Binding a gene transfer agent family protein

The binder covers a mostly helical surface, together with a neighbouring strand and loop, on a gene transfer agent family protein from Pseudomonadota. The target sequence may be one domain of that protein. All structures and outcomes here are computed predictions, and none comes from an assay.

Target: MEARHPSRVAIRREVQMASDATTFRTFFGDRERVLKLNPNLAMELERATGTGISTLSKRVFGAQFYYRDLTETIRLGLIGGGETPERAAELIRTYVTDRPLSEVVPLAAGVLSALMLGSKPDEATPDDA

Starting binder, 93 residues: MSSFLAAYLNILDRAIENVPGLSEEEKESVKKRFMKRLEKGMTKEEIEKLENLISGFFLAIFDDDEEEAMKILDKLLDFVEESEEEEEEEEEQ

Predicted complex (target, then binder):
């Protein structure tokens, strides 16, 4: 009944300008960050890795990845999450380049998993204080 | 090290959200049990085993292989339950 309330419908539509259906939220480096591949960034990732997103995801989850599969996924994810290209590159150099791959793989897999299966409710737009 | 496990737990969490047939209560129970397990710390061997199971679980979900996904989920749950039981036995010592 009360249903369809009210209320916040118009406000919610304006907030939906920010797409968060494929957001990966994780601790990265020194704090929690948001990583996301919008369609243009996903296509750029395909060009950078030479393969489609589905195959790239299977390479990463199946431990058949190239190094560039990992770093470009994370870098472009940072850009989609709001970082400038220059800042994203610096974050890769600071927190990825010298780290064991066991630390890097889950970050790339997280970005791809959010793209393939969608955000969790808590990843959509929690308060970021 | 800890941000690494946090990323794998996020991946596991996302895969659990997409398993057909699990109730919301079952999903929450599994997630909380894994979170509690991680607070206790893990050896490198335990971490590697968990990583492989989580990666396999996600791939099974992605490939729409429900039988394999449920098989791996059972292994993940066994991992958590066995660790919980070992902790209680050590308390008697």
């Amino acid at each position: 009944m009360e249903a369809r309330h009210p209320s916040r419908v118009a406000i919610r539509r304006e907030v939906q300008m920010a797409s968060d259906a494929t957001t990966f939220r994780t601790f990265f480096g020194d704090r929690e960050r948001v990583l996301k591949l919008n369609p243009n960034l996903a296509m750029e990732l395909e060009r950078a890795t030479g393969t489609g997103i589905s195959t790239l995801s299977k390479r990463v989850f199946g431990a058949q990845f190239y190094y560039r599969d990992l770093t470009e996924t994370i870098r472009l994810g940072l850009i989609g999450g709001g970082e400038t290209p220059e800042r994203a590159a610096e974050l890769i150099r600071t927190y990825v380049t010298d780290r064991p791959l066991s630390e890097v793989v889950p970050l790339a897999a997280g970005v791809l998993s959010a793209l393939m299966l969608g955000s969790k409710p808590d990843e959509a737009t929690p308060d970021d204080a | 090290m800890s941000s690494f496990l946090a990323a794998y737990l996020n991946i596991l969490d996302r895969a659990i959200e997409n398993v057909p047939g699990l109730s919301e209560e079952e999903k929450e129970s599994v997630k909380k049990r894994f979170m509690k397990r991680l607070e206790k710390g893990m050896t490198k061997e335990e971490i590697e085993k968990l990583e492989n199971l989580i990666s396999g679980f996600f791939l099974a979900i992605f490939d729409d292989d429900e039988e394999e996904a449920m098989k791996i989920l059972d292994k993940l749950l066994d991992f958590v339950e066995e660790s919980e039981e070992e902790e209680e036995e050590e308390e008697e010592q």

At the start, binder helix 1 lies along the target from S102 to K120 and reaches the strand residue F24, while helix 3 meets target K58, F61, M116 and L117. Every change is to the binder. Each variant is built from and compared with the template, the best design so far.

1. Q: Are R14V and N18M together a predicted gain, loss or wash? A: A loss. In the template, binder R14 hydrogen-bonds to target S113 and the G118 backbone and forms a salt bridge with E123, while binder N18 rests on target L117. The variant has no reliable placement. Valine cannot make arginine's polar contacts, a plausible cause, though N18M may contribute.

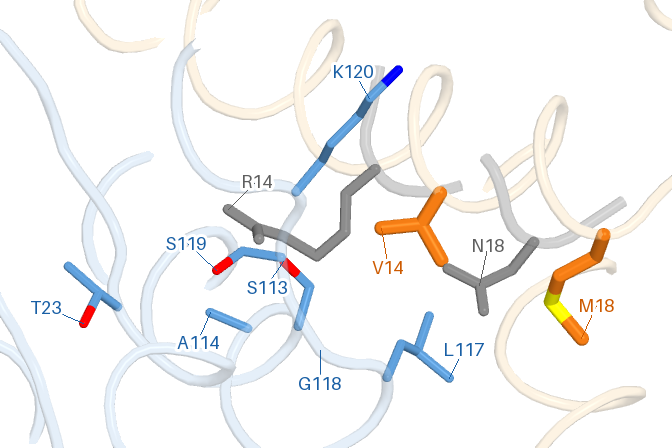
R14V and N18M near target S113, L117 and K120, with old side chains gray, new ones orange and target residues blue. In every panel, a dashed line is a polar contact in that particular model; the text counts only contacts that most of the models share.

2. Q: Is the F58L variant predicted to be a better binder than the template? A: No, they are on par, and the template stays. Binder F58 in helix 3 touches target F61, S113 and L117. Leucine keeps only F61 as the pose shifts, so an aromatic ring seems dispensable here.

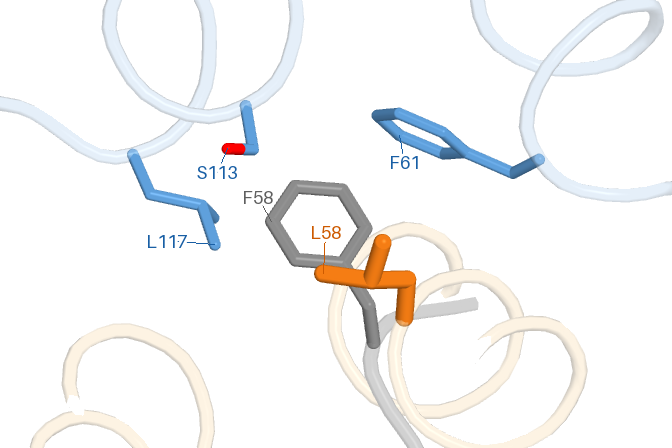
F58L beside target F61, S113 and L117.

3. Q: Would A7K, R14Q and L59H strengthen the modelled grip? A: No, they weaken it. Binder A7 originally sits against target P106, and binder L59 against target K58 and F61. Both become more polar, position 14 loses its charge, and no dependable pose emerges. The blame cannot be divided.

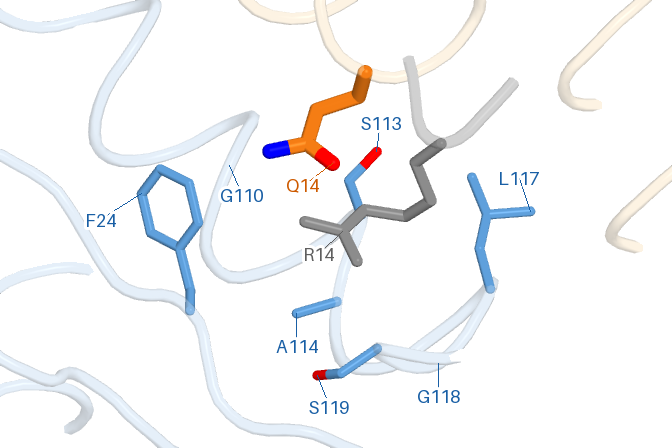
R14Q near target S113, A114, L117 and G118.

4. Q: Is the N10Q variant expected to hold the target more tightly? A: Seemingly yes, and it becomes the template. Position 10 in helix 1 still contacts target F24, and glutamine's extra length probably enables its new hydrogen bond to the target R25 backbone. The pose shifts too: binder R14 trades its hydrogen bond with target S113 for one with the T23 backbone, and binder D13 loses a salt bridge to target K120.

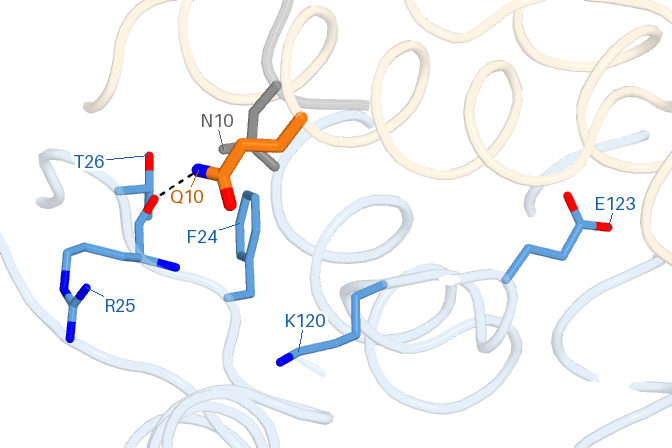
N10Q beside target F24, R25 and T26.

5. Q: What does I11W do to predicted affinity? A: Affinity decreases sharply. Binder I11 in helix 1 nestles against target F61, A109, G110 and S113. With tryptophan, the binding arrangement becomes uncertain. The small target residues there probably let the helix approach closely, leaving no room for a bulky ring.

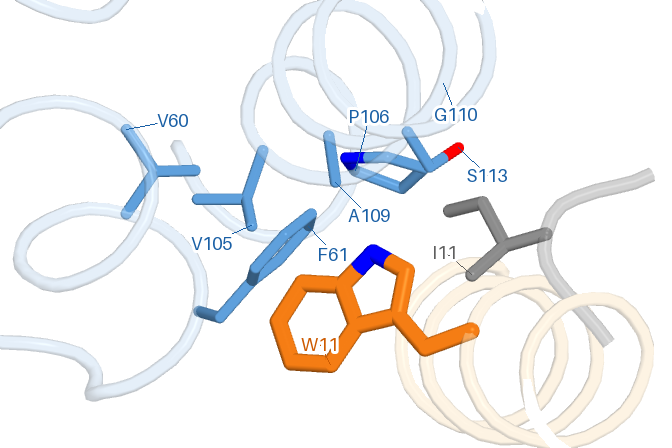
I11W among target F61, A109, G110 and S113.

6. Q: Keep, cut or indifferent on S3P, N18D and I61M? A: Cut; predicted binding worsens. In the template, binder S3 grazes target F27, binder N18 grazes target L117, and binder I61 lies against L117. The variant has no trustworthy pose. Proline might disturb the start of helix 1, or aspartate might sit poorly beside leucine, but neither is tested alone.

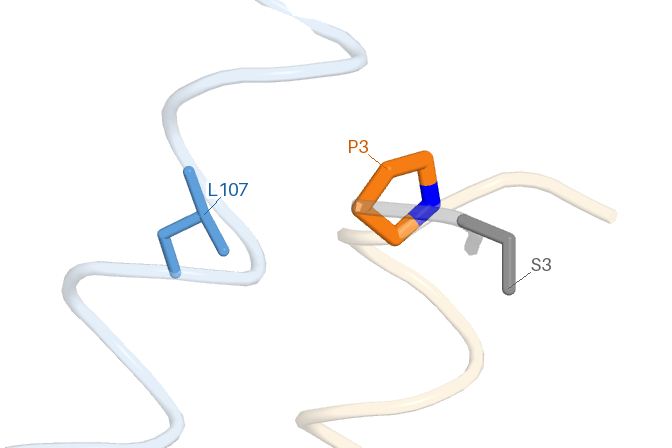
S3P near target L107, with the variant laid onto the earlier design's pose.

7. Q: Are I11Y, E51D and F62L a computed gain, loss or wash? A: A large loss, with no settled placement. Binder E51 only brushes target S102, whereas binder F62 contacts target S54, K58 and M116. Tyrosine at 11 is the leading suspect, because another large ring there is enough for a large loss in variant 5.

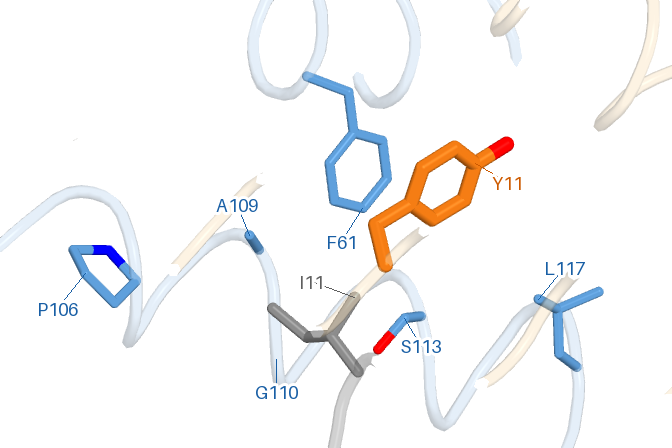
I11Y among target F61, A109, G110 and S113.

8. Q: Do M1K and Q10R make a better binder in the prediction? A: No, a poorer one. Position 1 has no lasting target contact either way. Binder R10 keeps glutamine's contacts and adds salt bridges to target E32 and E123, while binder R14 loses its packing against target G118. These contacts do not readily explain the result; extra salt bridges are no guarantee of improvement.

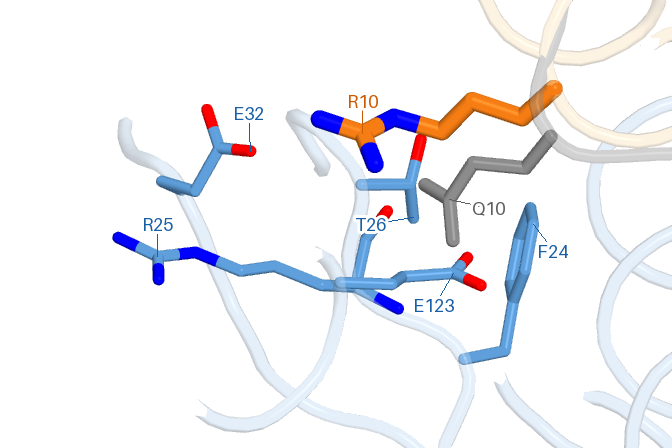
Q10R with target F24, R25, E32 and E123.

9. Q: Would F58M strengthen the predicted grip? A: Yes, it strengthens binding and is carried forward. Methionine keeps target F61, S113 and L117 while giving up M116. Nearby, binder L59 gains target G62, and binder F62 exchanges target S54 for S57 and F61. A flexible, unbranched chain may let helix 3 settle better than phenylalanine or leucine does.

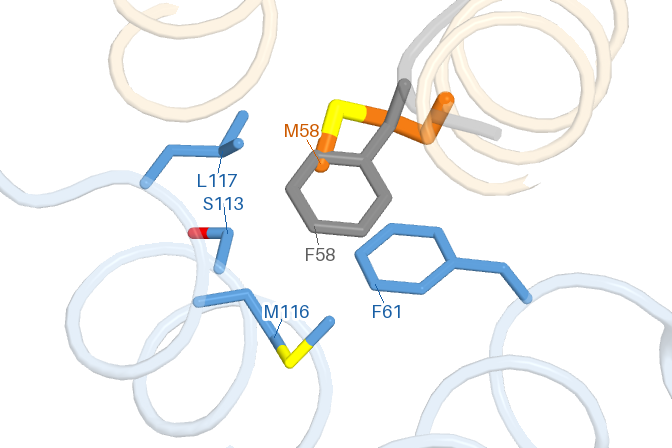
F58M beside target F61, S113, M116 and L117.

10. Q: Is the variant with L59M and F62D expected to hold on more tightly? A: Seemingly not; its grip loosens greatly, and its position is uncertain. In the template, binder L59 contacts target K58, F61 and G62, and binder F62 covers target S57, K58, F61 and M116. Burying aspartate against this largely nonpolar surface is probably costly despite the nearby lysine, though L59M may share the blame.

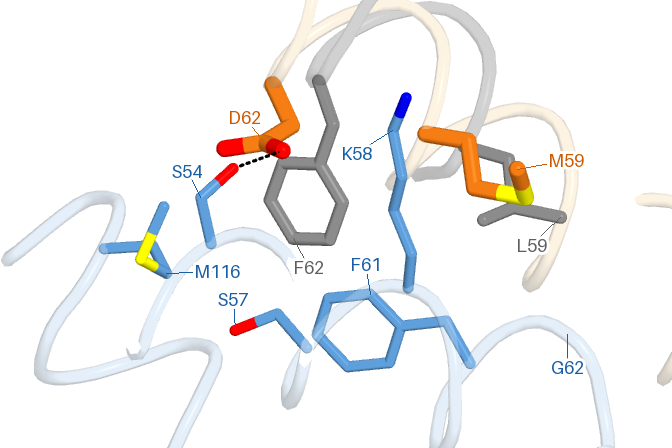
F62D and L59M near target K58, F61 and M116.

11. Q: How do E17L and E24D affect computed affinity? A: Affinity decreases. Binder E17 in helix 1 lies against target K120, a contact that leucine loses. Binder position 24 in helix 2 has no persistent contact before or after. Removing a negative charge near the lysine is a plausible explanation, but that change is not isolated.

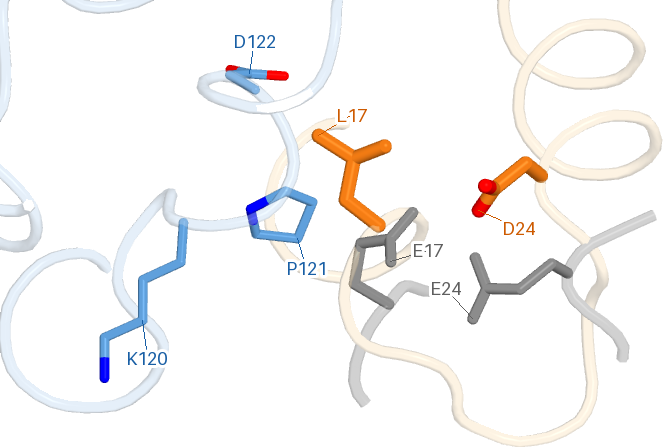
E17L and E24D with target K120, P121 and D122.

12. Q: Keep, cut or indifferent on D13T, E24Q and F62K? A: Cut; modelled binding worsens greatly, and no reliable pose remains. Binder D13 and E24 make no regular target contact in the template, so suspicion falls on position 62. Lysine there would put a charge against target F61 and M116, and might also repel target K58.

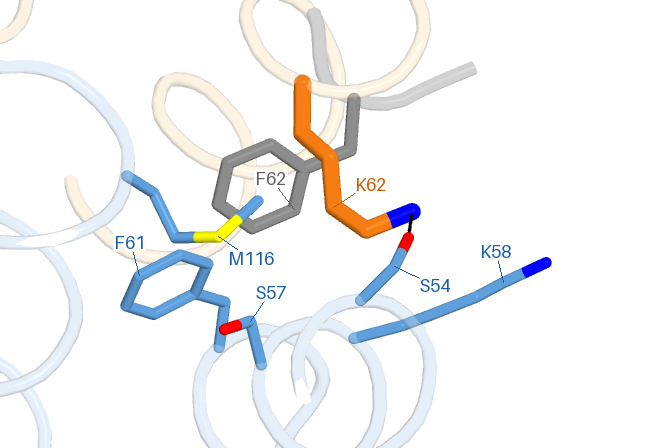
F62K near target K58, F61 and M116.

13. Q: Are A7D and F62L a predicted gain, loss or wash? A: A gain, and both enter the template. Binder D7 keeps alanine's contacts with target F24 and P106 and adds a hydrogen bond to T26. Binder L62 touches the same residues as phenylalanine, and binder R14 gains a hydrogen bond to target S119. Credit cannot be split, but leucine's acceptance here further implicates I11Y in variant 7.

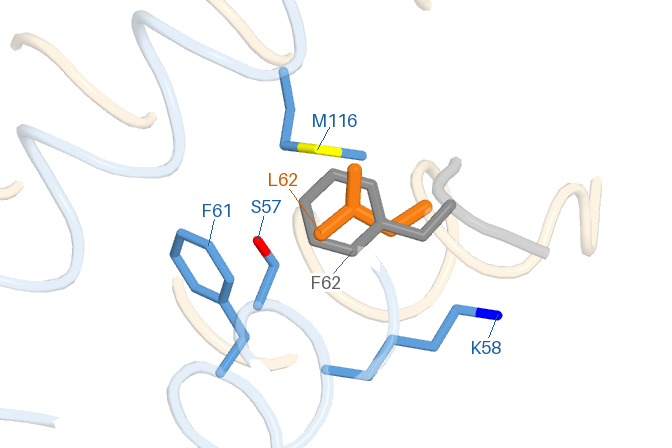
F62L beside target S57, K58, F61 and M116.

14. Q: Is the I11Q variant predicted to be the better binder? A: No, it is a much poorer one. Glutamine loses isoleucine's contacts with target F61 and A109 and only skims G110 and S113. Binder L62 also loses target S57. Position 11 apparently needs nonpolar character as well as the proper size.

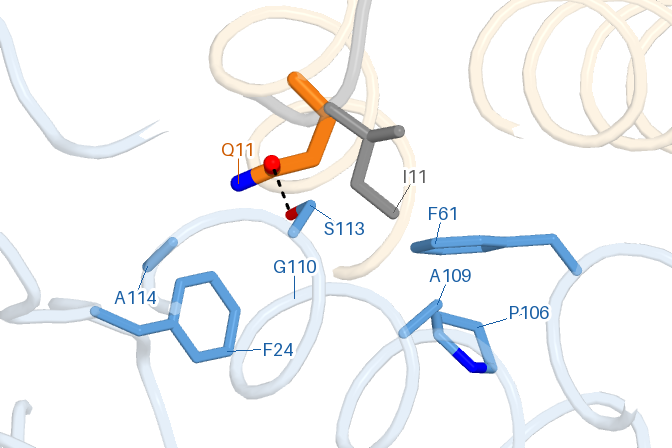
I11Q among target F61, A109, G110 and S113.

15. Q: Would F4V and E17D strengthen the modelled grip? A: Yes, and both are kept. Binder V4 contacts target E103 and P106 just as phenylalanine does, while D17 loses glutamate's packing and salt bridge with target K120. Binder S3 gains a hydrogen bond to the target F27 backbone. Smaller valine may let this end of helix 1 approach the strand, though the pair is not separated.

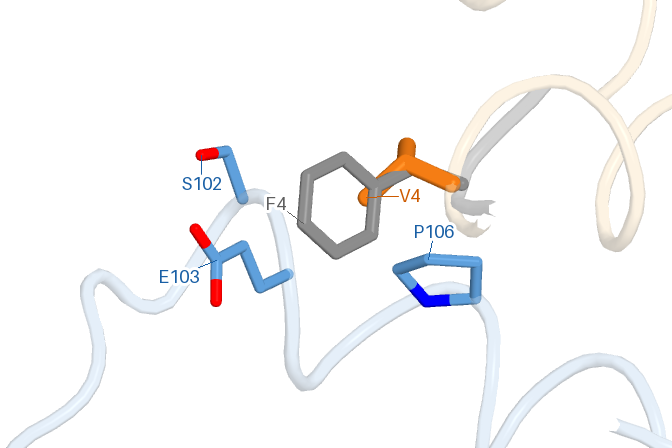
F4V beside target S102, E103 and P106.

16. Q: Is the variant with D7E, I11V and L62I expected to hold on more tightly? A: Seemingly not; its grip loosens greatly. Binder E7 keeps the hydrogen bond to target T26 and adds L107, V11 swaps target G110 for S113, and I62 keeps leucine's partners. Binder S3 loses its bond to target F27, and binder D63 its packing on target K58. Small shape changes may disturb a close fit, but the contacts hardly explain so large a drop.

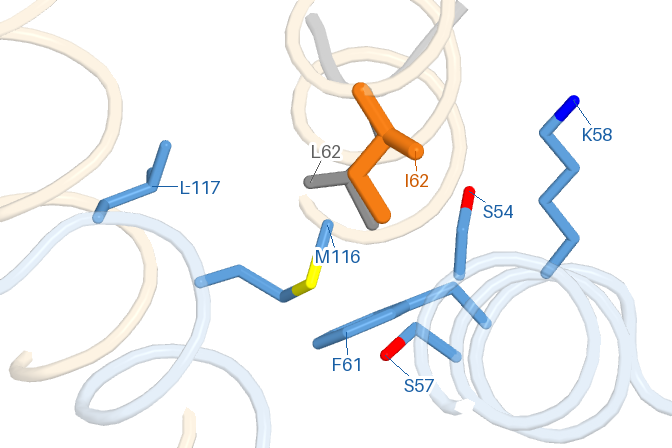
L62I beside target S57, K58, F61 and M116.

17. Q: What is the effect of S83T on predicted affinity? A: None is discernible, so the template stands. Binder position 83 in helix 4 has no sustained contact with the target as either serine or threonine, which fits a neutral result.

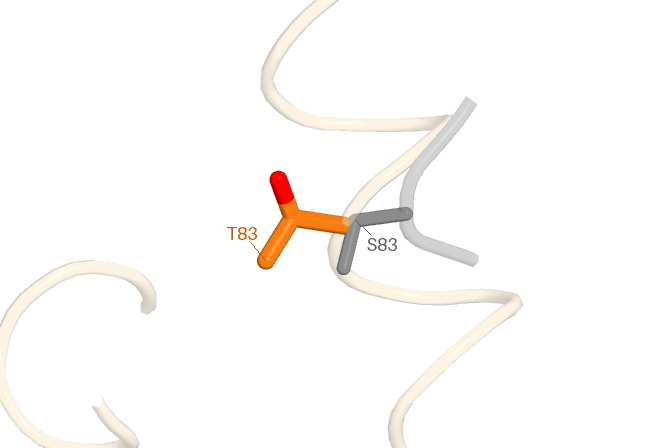
S83T, with no target residue close enough to draw.

18. Q: Keep, cut or indifferent on M58Y? A: Cut; computed binding worsens. Tyrosine retains target F61, S113 and L117 and adds a hydrogen bond to S57. However, binder L62 loses target S57 and F61, and binder R14 no longer rests on target S113. The rigid ring seems to gain its bond at its neighbours' expense.

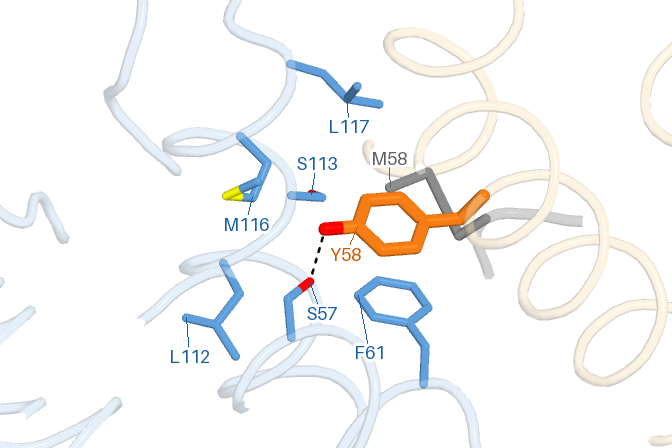
M58Y beside target S57, F61, S113 and L117.

19. Q: Are D13N, E85G and E88P a predicted gain, loss or wash? A: A gain, and all are kept. These binder positions, in helix 1, helix 4 and a loop, have no stable target contact before or after. Binder S55 gains target F61, while binder I11, L62 and D63 lose packing against target F61, S57 and K58, respectively. The changes remove negative charge, but the contacts do not explain the improvement.

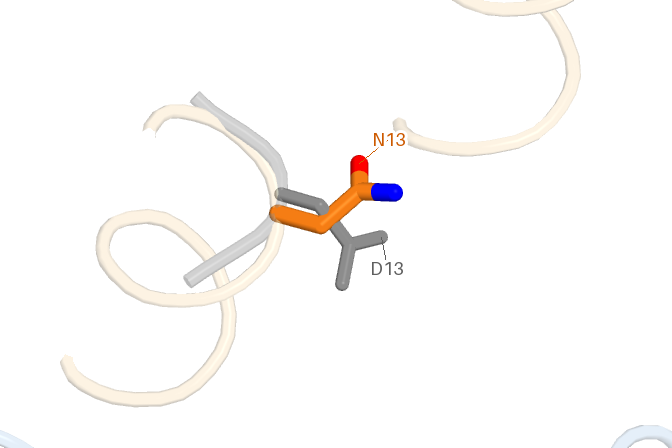
D13N, with no target residue close enough to draw.

Variant 19 is the best overall, with a confidently modelled interface and far better predicted binding than the start. It carries F4V, A7D, N10Q, D13N, E17D, F58M, F62L, E85G and E88P.

Final binder: MSSVLADYLQILNRAIDNVPGLSEEEKESVKKRFMKRLEKGMTKEEIEKLENLISGFMLAILDDDEEEAMKILDKLLDFVEESEGEEPEEEEQ

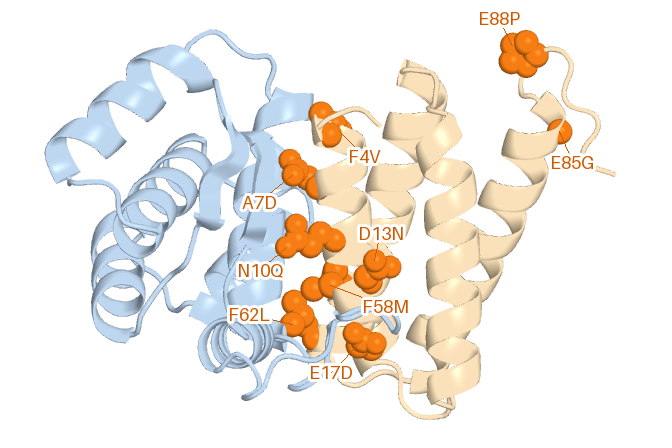
The whole final complex, with the target pale blue, the binder pale orange and side chains that differ from the start as orange spheres.

For this target, the predictions favor a closely fitted nonpolar centre. Binder position 11 does best as isoleucine against target A109, G110 and S113. Position 58 prefers methionine against target F61, S113 and L117. Position 62 accepts phenylalanine or leucine beside target K58, F61 and M116, with binder L59 and I61 extending the patch. Binder V4 and Y8 cover target P106.

Around that centre, the predictions favor polar side chains that reach the target's strand and loops. Binder S3, D7 and Q10 hydrogen-bond to target F27, T26 and R25, respectively, and binder R14 to target T23, G118 and S119. In the final model, binder D17 and E24 pair with target K120, binder K31 with target E123, and binder D63 with target K58.

The predictions argue against large rings or glutamine at binder position 11 and tyrosine at 58. Less certainly, because other changes accompany them, they argue against a charge at 62 and against replacing R14. Above all, they disfavor adding a polar contact at the cost of the packing around it.